The target is the acid stress-induced BolA-like protein IbaG/YrbA from Pleionea mediterranea.

Target sequence: MAPEEIKQILEQAFDGADVAADGDGSHFKVRLVSETFDGLRPVKKQQMVYQVLNDHIKSGAIHALSIETYTPQEWEKASKLQLG

Starting antibody Fv, with the heavy chain (HC) and light chain (LC) each numbered sequentially: VH: QVQLPESGPRLVKPSETLSLTCSVSGESISNGQYVWTWIRQHPGKGLEWIGNIHASGSTNYSPSLKTRLTISIDTSKNQFYLRLNSATAADTAVYYCARALHVPYGKSGSSYIIDVWGQGTTVTVSS VL: DIVMTQSPLSLPVTPGEPASISCRSSQSLLHSDGDNALDWYLQKPGQSPQLLIYLADDRASGVPDRFSGSGSGTYFTLKISRVEAEDVGVYYCMQSIQLPLTFGQGTKVEIK

The two are predicted to dock like this:
């Protein structure tokens, strides 16, 4: 499975979201920035993403998945720390 | 429905190794959001966390058990295992396998939410 | 290790009346983002434990709304607004802010 396919699945599920996906075909890293996460606890944001990708994880198309989830406000803060 | 049946010998002699298998169904053991967990309940006492394993093979062990404890995972069989060496009467308990949602907080913080439990299996350590 | 202390240890109840269980931790369970790493479990007679409340105040899927959790830091409460016969069993709080995960000693709820 290609990282672009994961990106497209997540973009369809999270309208207006900023999605970055990278990986080697079985191990993937995803960053998802969406206003739909506003007011949600980290566990809820994580569960929403895994729920969208669950069939691909069950089938083995996604072997390992690392997820980062942010609201736009959280990402603005987090991205400044990374660029520092 | 996610199910976590435990299996293994119900009677273990003192000094021998307690060995249990958890067979996971309805969920992939390779799902990285979970850690696969062992918990036990002593007669007349409460619950004690034993340890966990992530699909990567990364483990965390209870400090009180760590010198005798091995938790391992076989993703091809969708199973994870408990081995507790040098069993004593104090290891007599109901043993549960469980699924825990791993929630990271910041760089190094975490929470674990145990959302699915097995039915439990009683292990007696006796001569 | 974080010590979890429940009160009361035994709670006889009359169906239809409210019940309350407290849980105290020896250290703060509060994460920097404001979540408390405190969960509640119910073990009904002859069953394995089941998740009731997670992160202090969120109900797990399928848990009736008569169950509610509250508290922050080191003191937490589980409330049952109107006890039903099916609510009997042993209630445990658990902290997961640090390893090892530790449980309270349990509160046995039974019909009097």
């Amino acid at each position: 499975m290609a990282p672009e396919e994961i990106k497209q699945i997540l973009e369809q599920a999270f309208d207006g979201a900023d999605v970055a996906a990278d990986g080697d075909g079985s191990h993937f890293k995803v960053r998802l920035v969406s206003e739909t996460f506003d007011g949600l606890r980290p566990v809820k944001k994580q569960q929403m993403v895994y729920q969208v990708l669950n069939d691909h994880i069950k089938s083995g198309a996604i072997h390992a998945l690392s997820i980062e989830t942010y609201t736009p406000q959280e990402w603005e803060k987090a991205s400044k720390l990374q660029l520092g | 429905q996610v199910q976590l049946p435990e299996s293994g010998p119900r009677l273990v002699k003192p000094s021998e190794t307690l060995s249990l298998t958890c067979s996971v169904s309805g969920e992939s053991i390779s799902n990285g959001q979970y850690v696969w967990t062992w918990i036990r309940q002593h007669p007349g006492k409460g619950l004690e966390w034993i340890g966990n394993i992530h699909a990567s093979g990364s483990t965390n062990y209870s400090p009180s058990l760590k010198t005798r404890l091995t938790i391992s995972i076989d993703t091809s069989k969708n199973q994870f295992y408990l081995r507790l060496n040098s069993a004593t009467a104090a290891d007599t308990a109901v043993y549960y396998c469980a699924r825990a949602l791993h929630v990271p907080y910041g760089k190094s913080g975490s929470s674990y939410i145990i959302d699915v439990w097995g039915q439990g299996t009683t292990v007696t350590v006796s001569s | 290790d974080i010590v979890m202390t429940q009160s009361p240890l035994s709670l006889p109840v009359t169906p239809g009346e409210p019940a309350s269980i407290s849980c105290r931790s020896s250290q703060s369970l509060l994460h920097s983002d404001g979540d408390n790493a405190l969960d509640w479990y119910l073990q009904k007679p002859g069953q394995s434990p089941q998740l009731l409340i997670y992160l202090a105040d969120d109900r797990a899927s399928g848990v009736p709304d008569r169950f509610s959790g509250s508290g922050s830091g080191t003191y937490f409460t589980l409330k049952i607004s109107r006890v039903e016969a099916e609510d009997v069993g042993v209630y445990y709080c658990m902290q997961s802010i640090q390893l090892p995960l530790t449980f309270g000693q349990g509160t046995k709820v039974e019909i009097k």

All structures here come from a model, and the effects on binding are predicted from those structures, not measured.

What happens when LC L55R puts an arginine into CDR-L2?

The design is predicted to bind much more weakly than the starting antibody. LC L55 rests against target R41 and V43 and makes a backbone hydrogen bond to R41, whereas the arginine variant cannot be placed on the target with confidence. Target R41 forms salt bridges with LC D35, D57 and D58, so a second positive charge here probably repels it and competes for those aspartates. The starting antibody remains the running best.

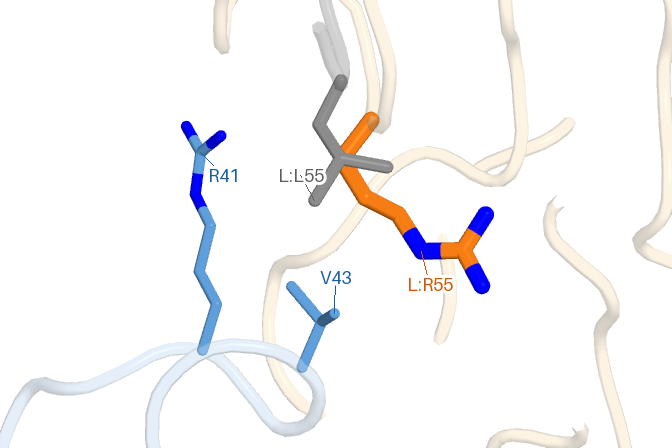
LC L55R beside target R41 and V43, with the old side chain in gray, the new one in orange and target residues in blue. Each close-up shows one of several predicted models, with close polar atoms joined by dashes; the text follows the consensus of the predictions, so the two can differ.

How do HC S28N in CDR-H1 and HC V103G in CDR-H3 fare together?

This pair is predicted to bind far more weakly than the running best. Beforehand, HC S28 only grazes target I57, while HC V103 sits against P42 and V43 on a target helix. Afterwards, no reliable binding mode emerges. Glycine removes a hydrophobic side chain and loosens the backbone, which makes HC V103G the likelier cause, but neither mutation is tested alone.

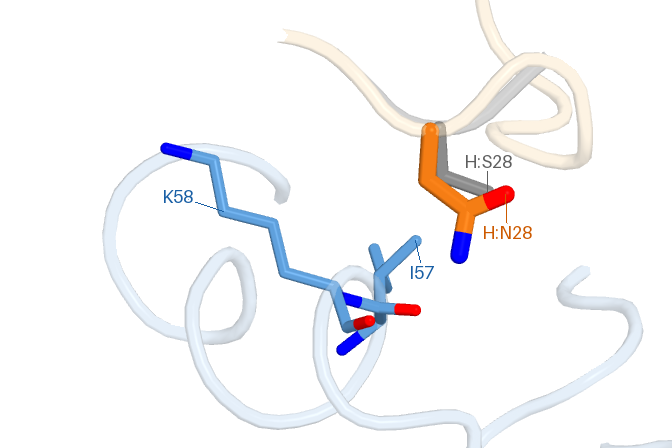
HC S28N, overlaid on the earlier design's pose, with target I57 and K58.

What does HC L101R do in CDR-H3?

It gives a design predicted to bind much more weakly. The leucine lies against Q47 on a target helix, and with arginine the arrangement of the complex becomes uncertain. A long, charged side chain may be hard to fit here, particularly on a face of the target that already carries the positive R41 and K44.

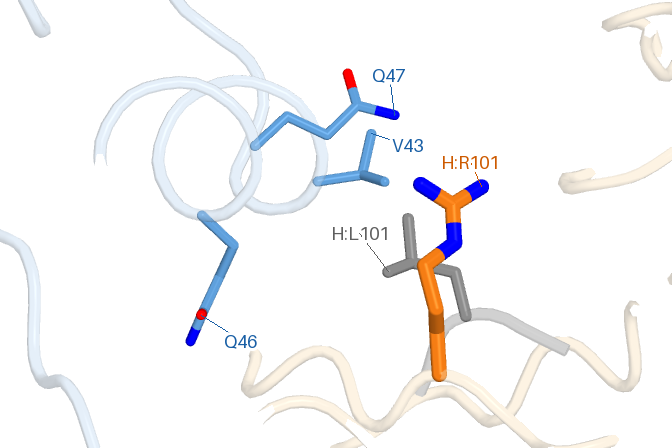
HC L101R with target V43, Q46 and Q47.

And if HC N31D turns an amide in CDR-H1 into an acid?

The antibody is then predicted to bind more weakly. HC N31 leans on target I57, but the model offers no dependable placement for the aspartate variant. The two side chains are nearly the same size, so the likely problem is charge: a carboxylate is costly to pull out of water, and an isoleucine gives it no polar partner in return.

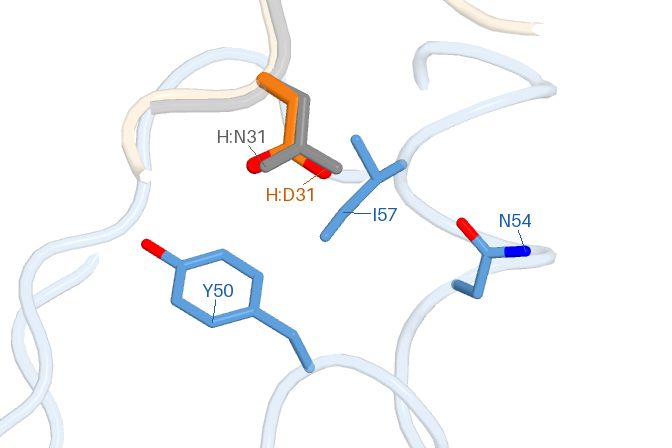
HC N31D, superimposed on the earlier design's pose, with target Y50, N54 and I57.

What comes of LC D35F, which places an aromatic ring in CDR-L1?

Compared with the running best, this design is predicted to bind more weakly. LC D35 lies against R41, in a target loop, and forms a salt bridge with it. The phenylalanine variant has no well-defined bound position. A ring can stack against arginine, but here that apparently does not replace an opposite charge.

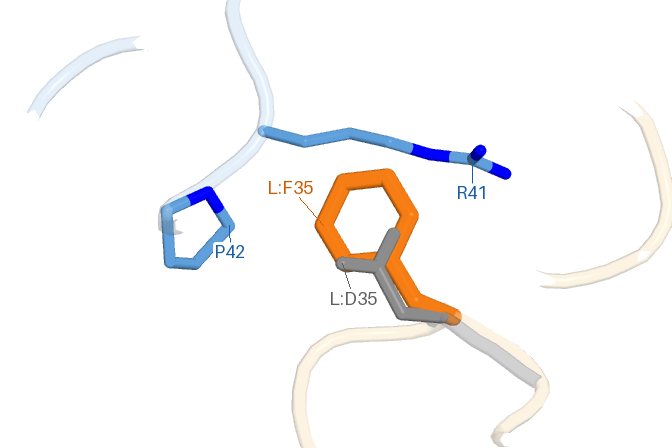
LC D35F, laid over the earlier design's pose, with target R41 and P42.

How does the antibody respond to HC Q33E in CDR-H1?

It is predicted to bind more weakly. HC Q33 nestles against Y50 on a target helix, while the glutamate complex is too uncertain for its contacts to be read. As with HC N31D, the shape is kept and a negative charge is added, which suggests that the neutral amide is better suited to lying on the tyrosine.

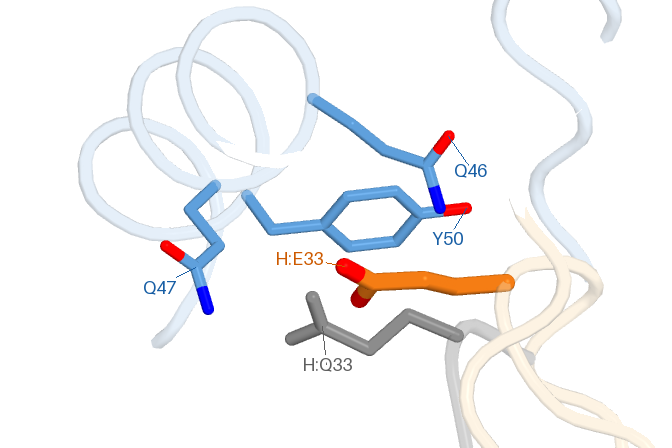
HC Q33E with target Q46, Q47 and Y50.

What is the effect of combining HC G26A in CDR-H1 with LC L55V in CDR-L2?

The combination is predicted to bind more weakly, and it yields no trustworthy pose. In the running best, HC G26 just brushes target K58, and LC L55 contacts target R41 and V43. Valine may be too short to reach as leucine does, or alanine may restrict a backbone that needs glycine's freedom. The two effects cannot be separated.

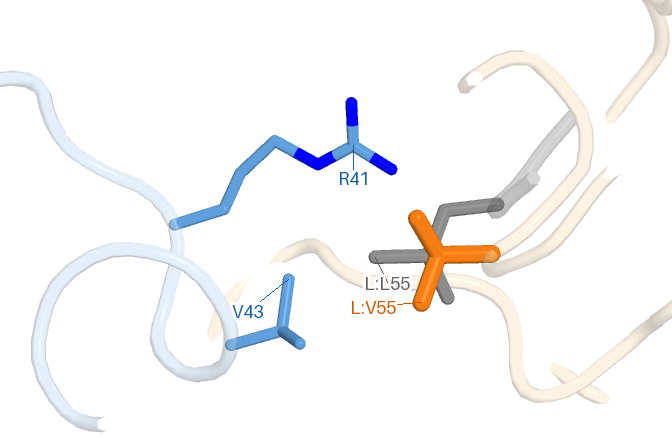
LC L55V with target R41 and V43.

Where does LC D58S, also in CDR-L2, lead?

With serine here, the antibody is predicted to bind more weakly. LC D58 forms a salt bridge with target R41, which serine cannot do, and the variant is not placed convincingly. LC D35 and D57 are still present, so the acidic residues around that arginine do not seem to cover for one another.

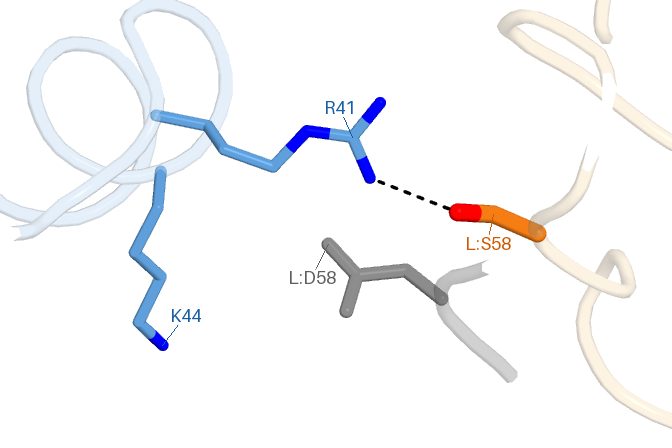
LC D58S with target R41 and K44.

What changes when HC G106L adds a side chain to CDR-H3?

The design is predicted to bind more tightly and replaces the starting antibody as the running best. HC G106 has no consistent contact with the target, but leucine reaches Y70 on a target strand. Covering part of that aromatic ring with a nonpolar side chain is a plausible source of the gain. Elsewhere, LC L55 stops packing against target V43, so that particular contact appears dispensable.

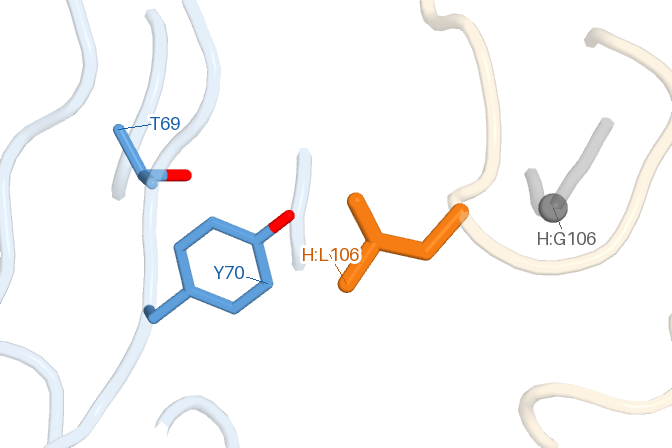
HC G106L with target T69 and Y70.

With HC G106L in place, what does HC S28V do in CDR-H1?

The result is predicted to bind more tightly, and the mutation is carried forward. Where serine only skims target I57, valine settles against both I57 and K58. Its branched hydrocarbon probably suits the isoleucine and the nonpolar stem of the lysine. The earlier HC S28N says little about this preference, because it comes paired with HC V103G.

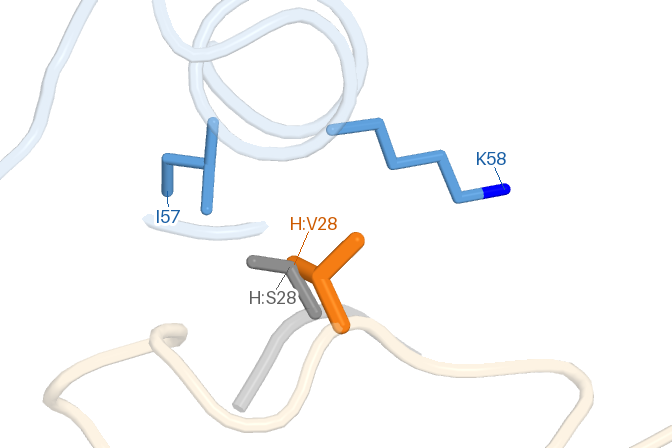
HC S28V with target I57 and K58.

How does a design with HC G32D in CDR-H1 and HC L101I in CDR-H3 compare?

It is predicted to bind more tightly, so both mutations join HC S28V and G106L in the running best. HC G32 has only a glancing contact with target Y50, whereas aspartate hydrogen-bonds to the backbone of L65 on a target strand. At HC 101, leucine's packing against target Q47 gives way to isoleucine's light contact with V43, Q46 and Q47.

The new hydrogen bond is an attractive explanation, since it gives the carboxylate a definite partner. Still, the mutations arrive together, and neither can take the credit alone.

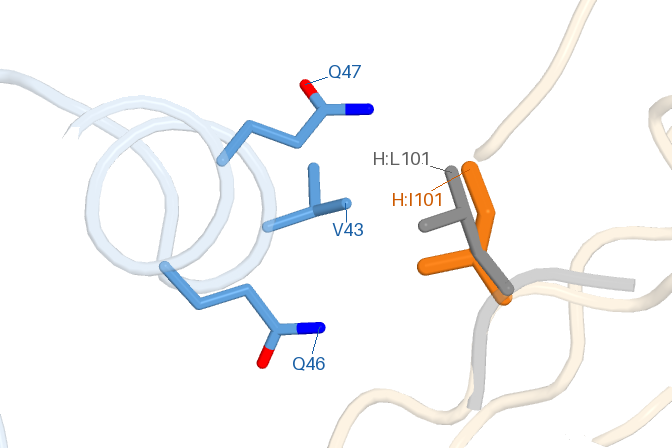
HC L101I with target V43, Q46 and Q47.

What about the neighboring CDR-H3 mutations HC P104I and HC Y105F?

Together they give a design predicted to bind far more weakly than the running best. HC P104 hardly meets target Q46, while isoleucine makes a backbone hydrogen bond to it. At HC 105, phenylalanine rests on target P42 just as tyrosine does. These contacts do not explain the loss. The loop may depend on proline's rigidity or on the tyrosine hydroxyl, but both ideas are conjecture.

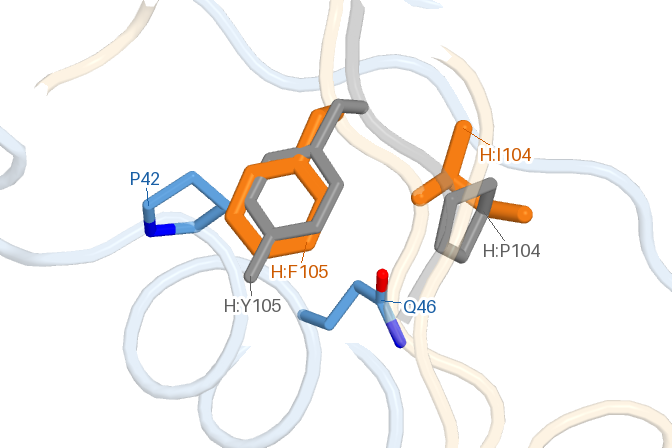
HC P104I and HC Y105F with target P42 and Q46.

What follows when HC Q33F brings a ring into CDR-H1?

The antibody is predicted to bind much more weakly. Glutamine lies against target Y50. Phenylalanine keeps that contact and extends to target Q46 and I67, and HC E27 gains a hydrogen bond to target Y50. The added contacts do not account for the outcome, though the ring might strain the loop or bury polar groups. Taken with HC Q33E, this suggests a preference for a neutral, polar side chain of moderate size.

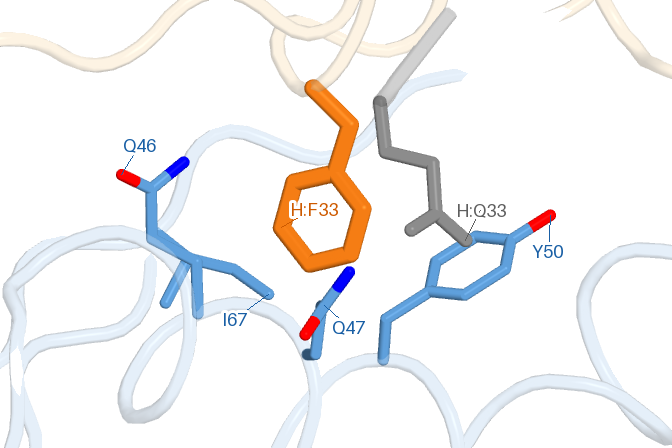
HC Q33F with target Q46, Q47, Y50 and I67.

How does HC V103W in CDR-H3 turn out?

The tryptophan design is predicted to bind far more weakly. Valine fits against target P42 and V43, and with the much larger indole the model finds no convincing complex. There is probably little spare room against this helix. The design containing HC V103G also fares poorly, which is consistent with a need for something near valine's size.

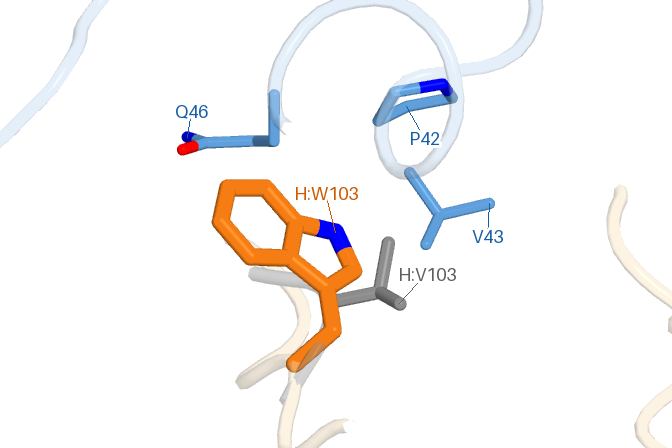
HC V103W with target P42, V43 and Q46.

What if HC Y105A puts alanine into the same loop?

That design is predicted to bind much more weakly. The tyrosine lies on target P42, but alanine keeps no lasting contact, and the neighboring HC L106 also loses its packing against target Y70. Aromatic rings pair well with proline, and this one may additionally hold the loop so that the leucine can reach its partner.

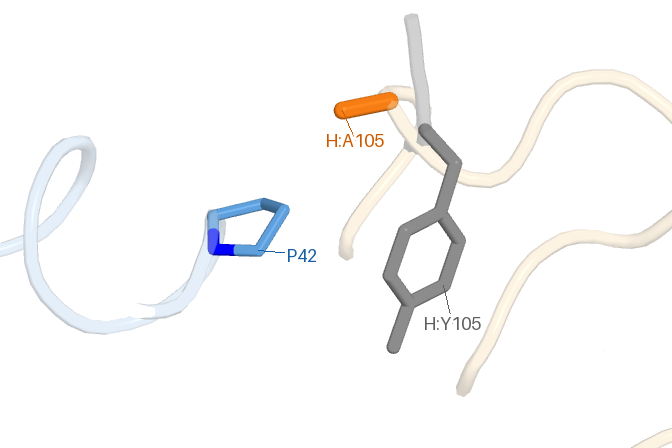
HC Y105A with target P42.

What difference does HC I113V make in CDR-H3?

It is predicted to bind more weakly, leaving the running best unchanged. HC I113 just reaches target V43, and valine, one carbon smaller, has no persistent contact with the target. So faint a contact may not be the whole explanation, and the isoleucine could also help support the shape of the loop.

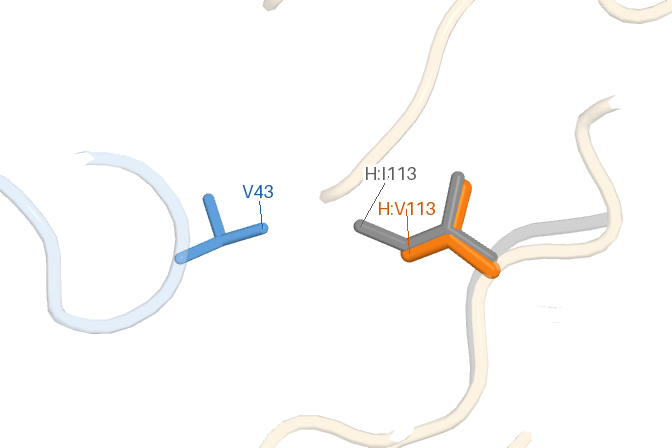
HC I113V with target V43.

Which design is best overall?

It is the one carrying HC S28V, G32D, L101I and G106L, with the LC unchanged. It is predicted to bind far more tightly than the starting antibody, and its interface is modelled with confidence.

Final sequence: VH: QVQLPESGPRLVKPSETLSLTCSVSGEVISNDQYVWTWIRQHPGKGLEWIGNIHASGSTNYSPSLKTRLTISIDTSKNQFYLRLNSATAADTAVYYCARAIHVPYLKSGSSYIIDVWGQGTTVTVSS VL: DIVMTQSPLSLPVTPGEPASISCRSSQSLLHSDGDNALDWYLQKPGQSPQLLIYLADDRASGVPDRFSGSGSGTYFTLKISRVEAEDVGVYYCMQSIQLPLTFGQGTKVEIK

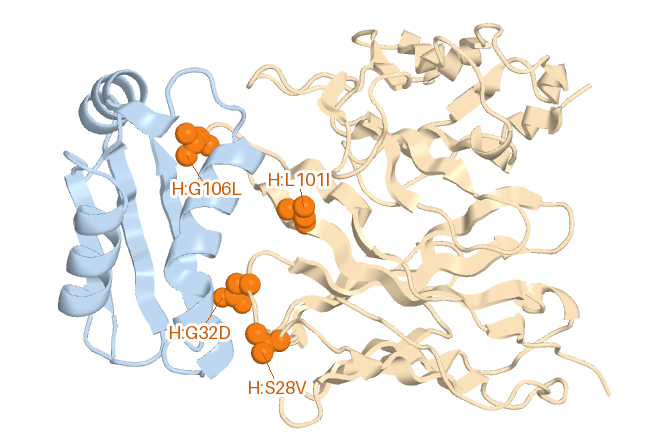
The whole final complex, with the target in pale blue, the binder in pale orange and the side chains that differ from the start as orange spheres.

What does this target want from a binder?

Around target R41, the predictions favor acidic side chains at LC 35, 57 and 58, with leucine at LC 55 and a hydrogen bond from LC Y54 to target K44. In CDR-H3, they favor a compact HC V103 against target P42 and V43, the ring of HC Y105 on P42, and a nonpolar HC L106 on target Y70. HC H102 supplies a backbone hydrogen bond to target Q46, and HC P104 and I113 are best left alone, although the proline is only changed as part of a pair.

In CDR-H1, they favor a small hydrophobic residue at HC 28 against target I57 and K58, and neutral amides at HC 31 and 33 against target I57 and Y50, respectively. HC D32, which reaches the backbone of target L65, is favored in combination with HC I101.

The predictions argue against arginine at LC 55 or HC 101, removing the acids at LC 35 or 58, and adding acids at HC 31 or 33. They also disfavor bulky rings at HC 33 or 103 and losing the ring at HC 105. Every design with a predicted gain gives a new partner to a glycine or serine that had little contact with the target, while most changes to residues already well engaged are predicted to weaken binding.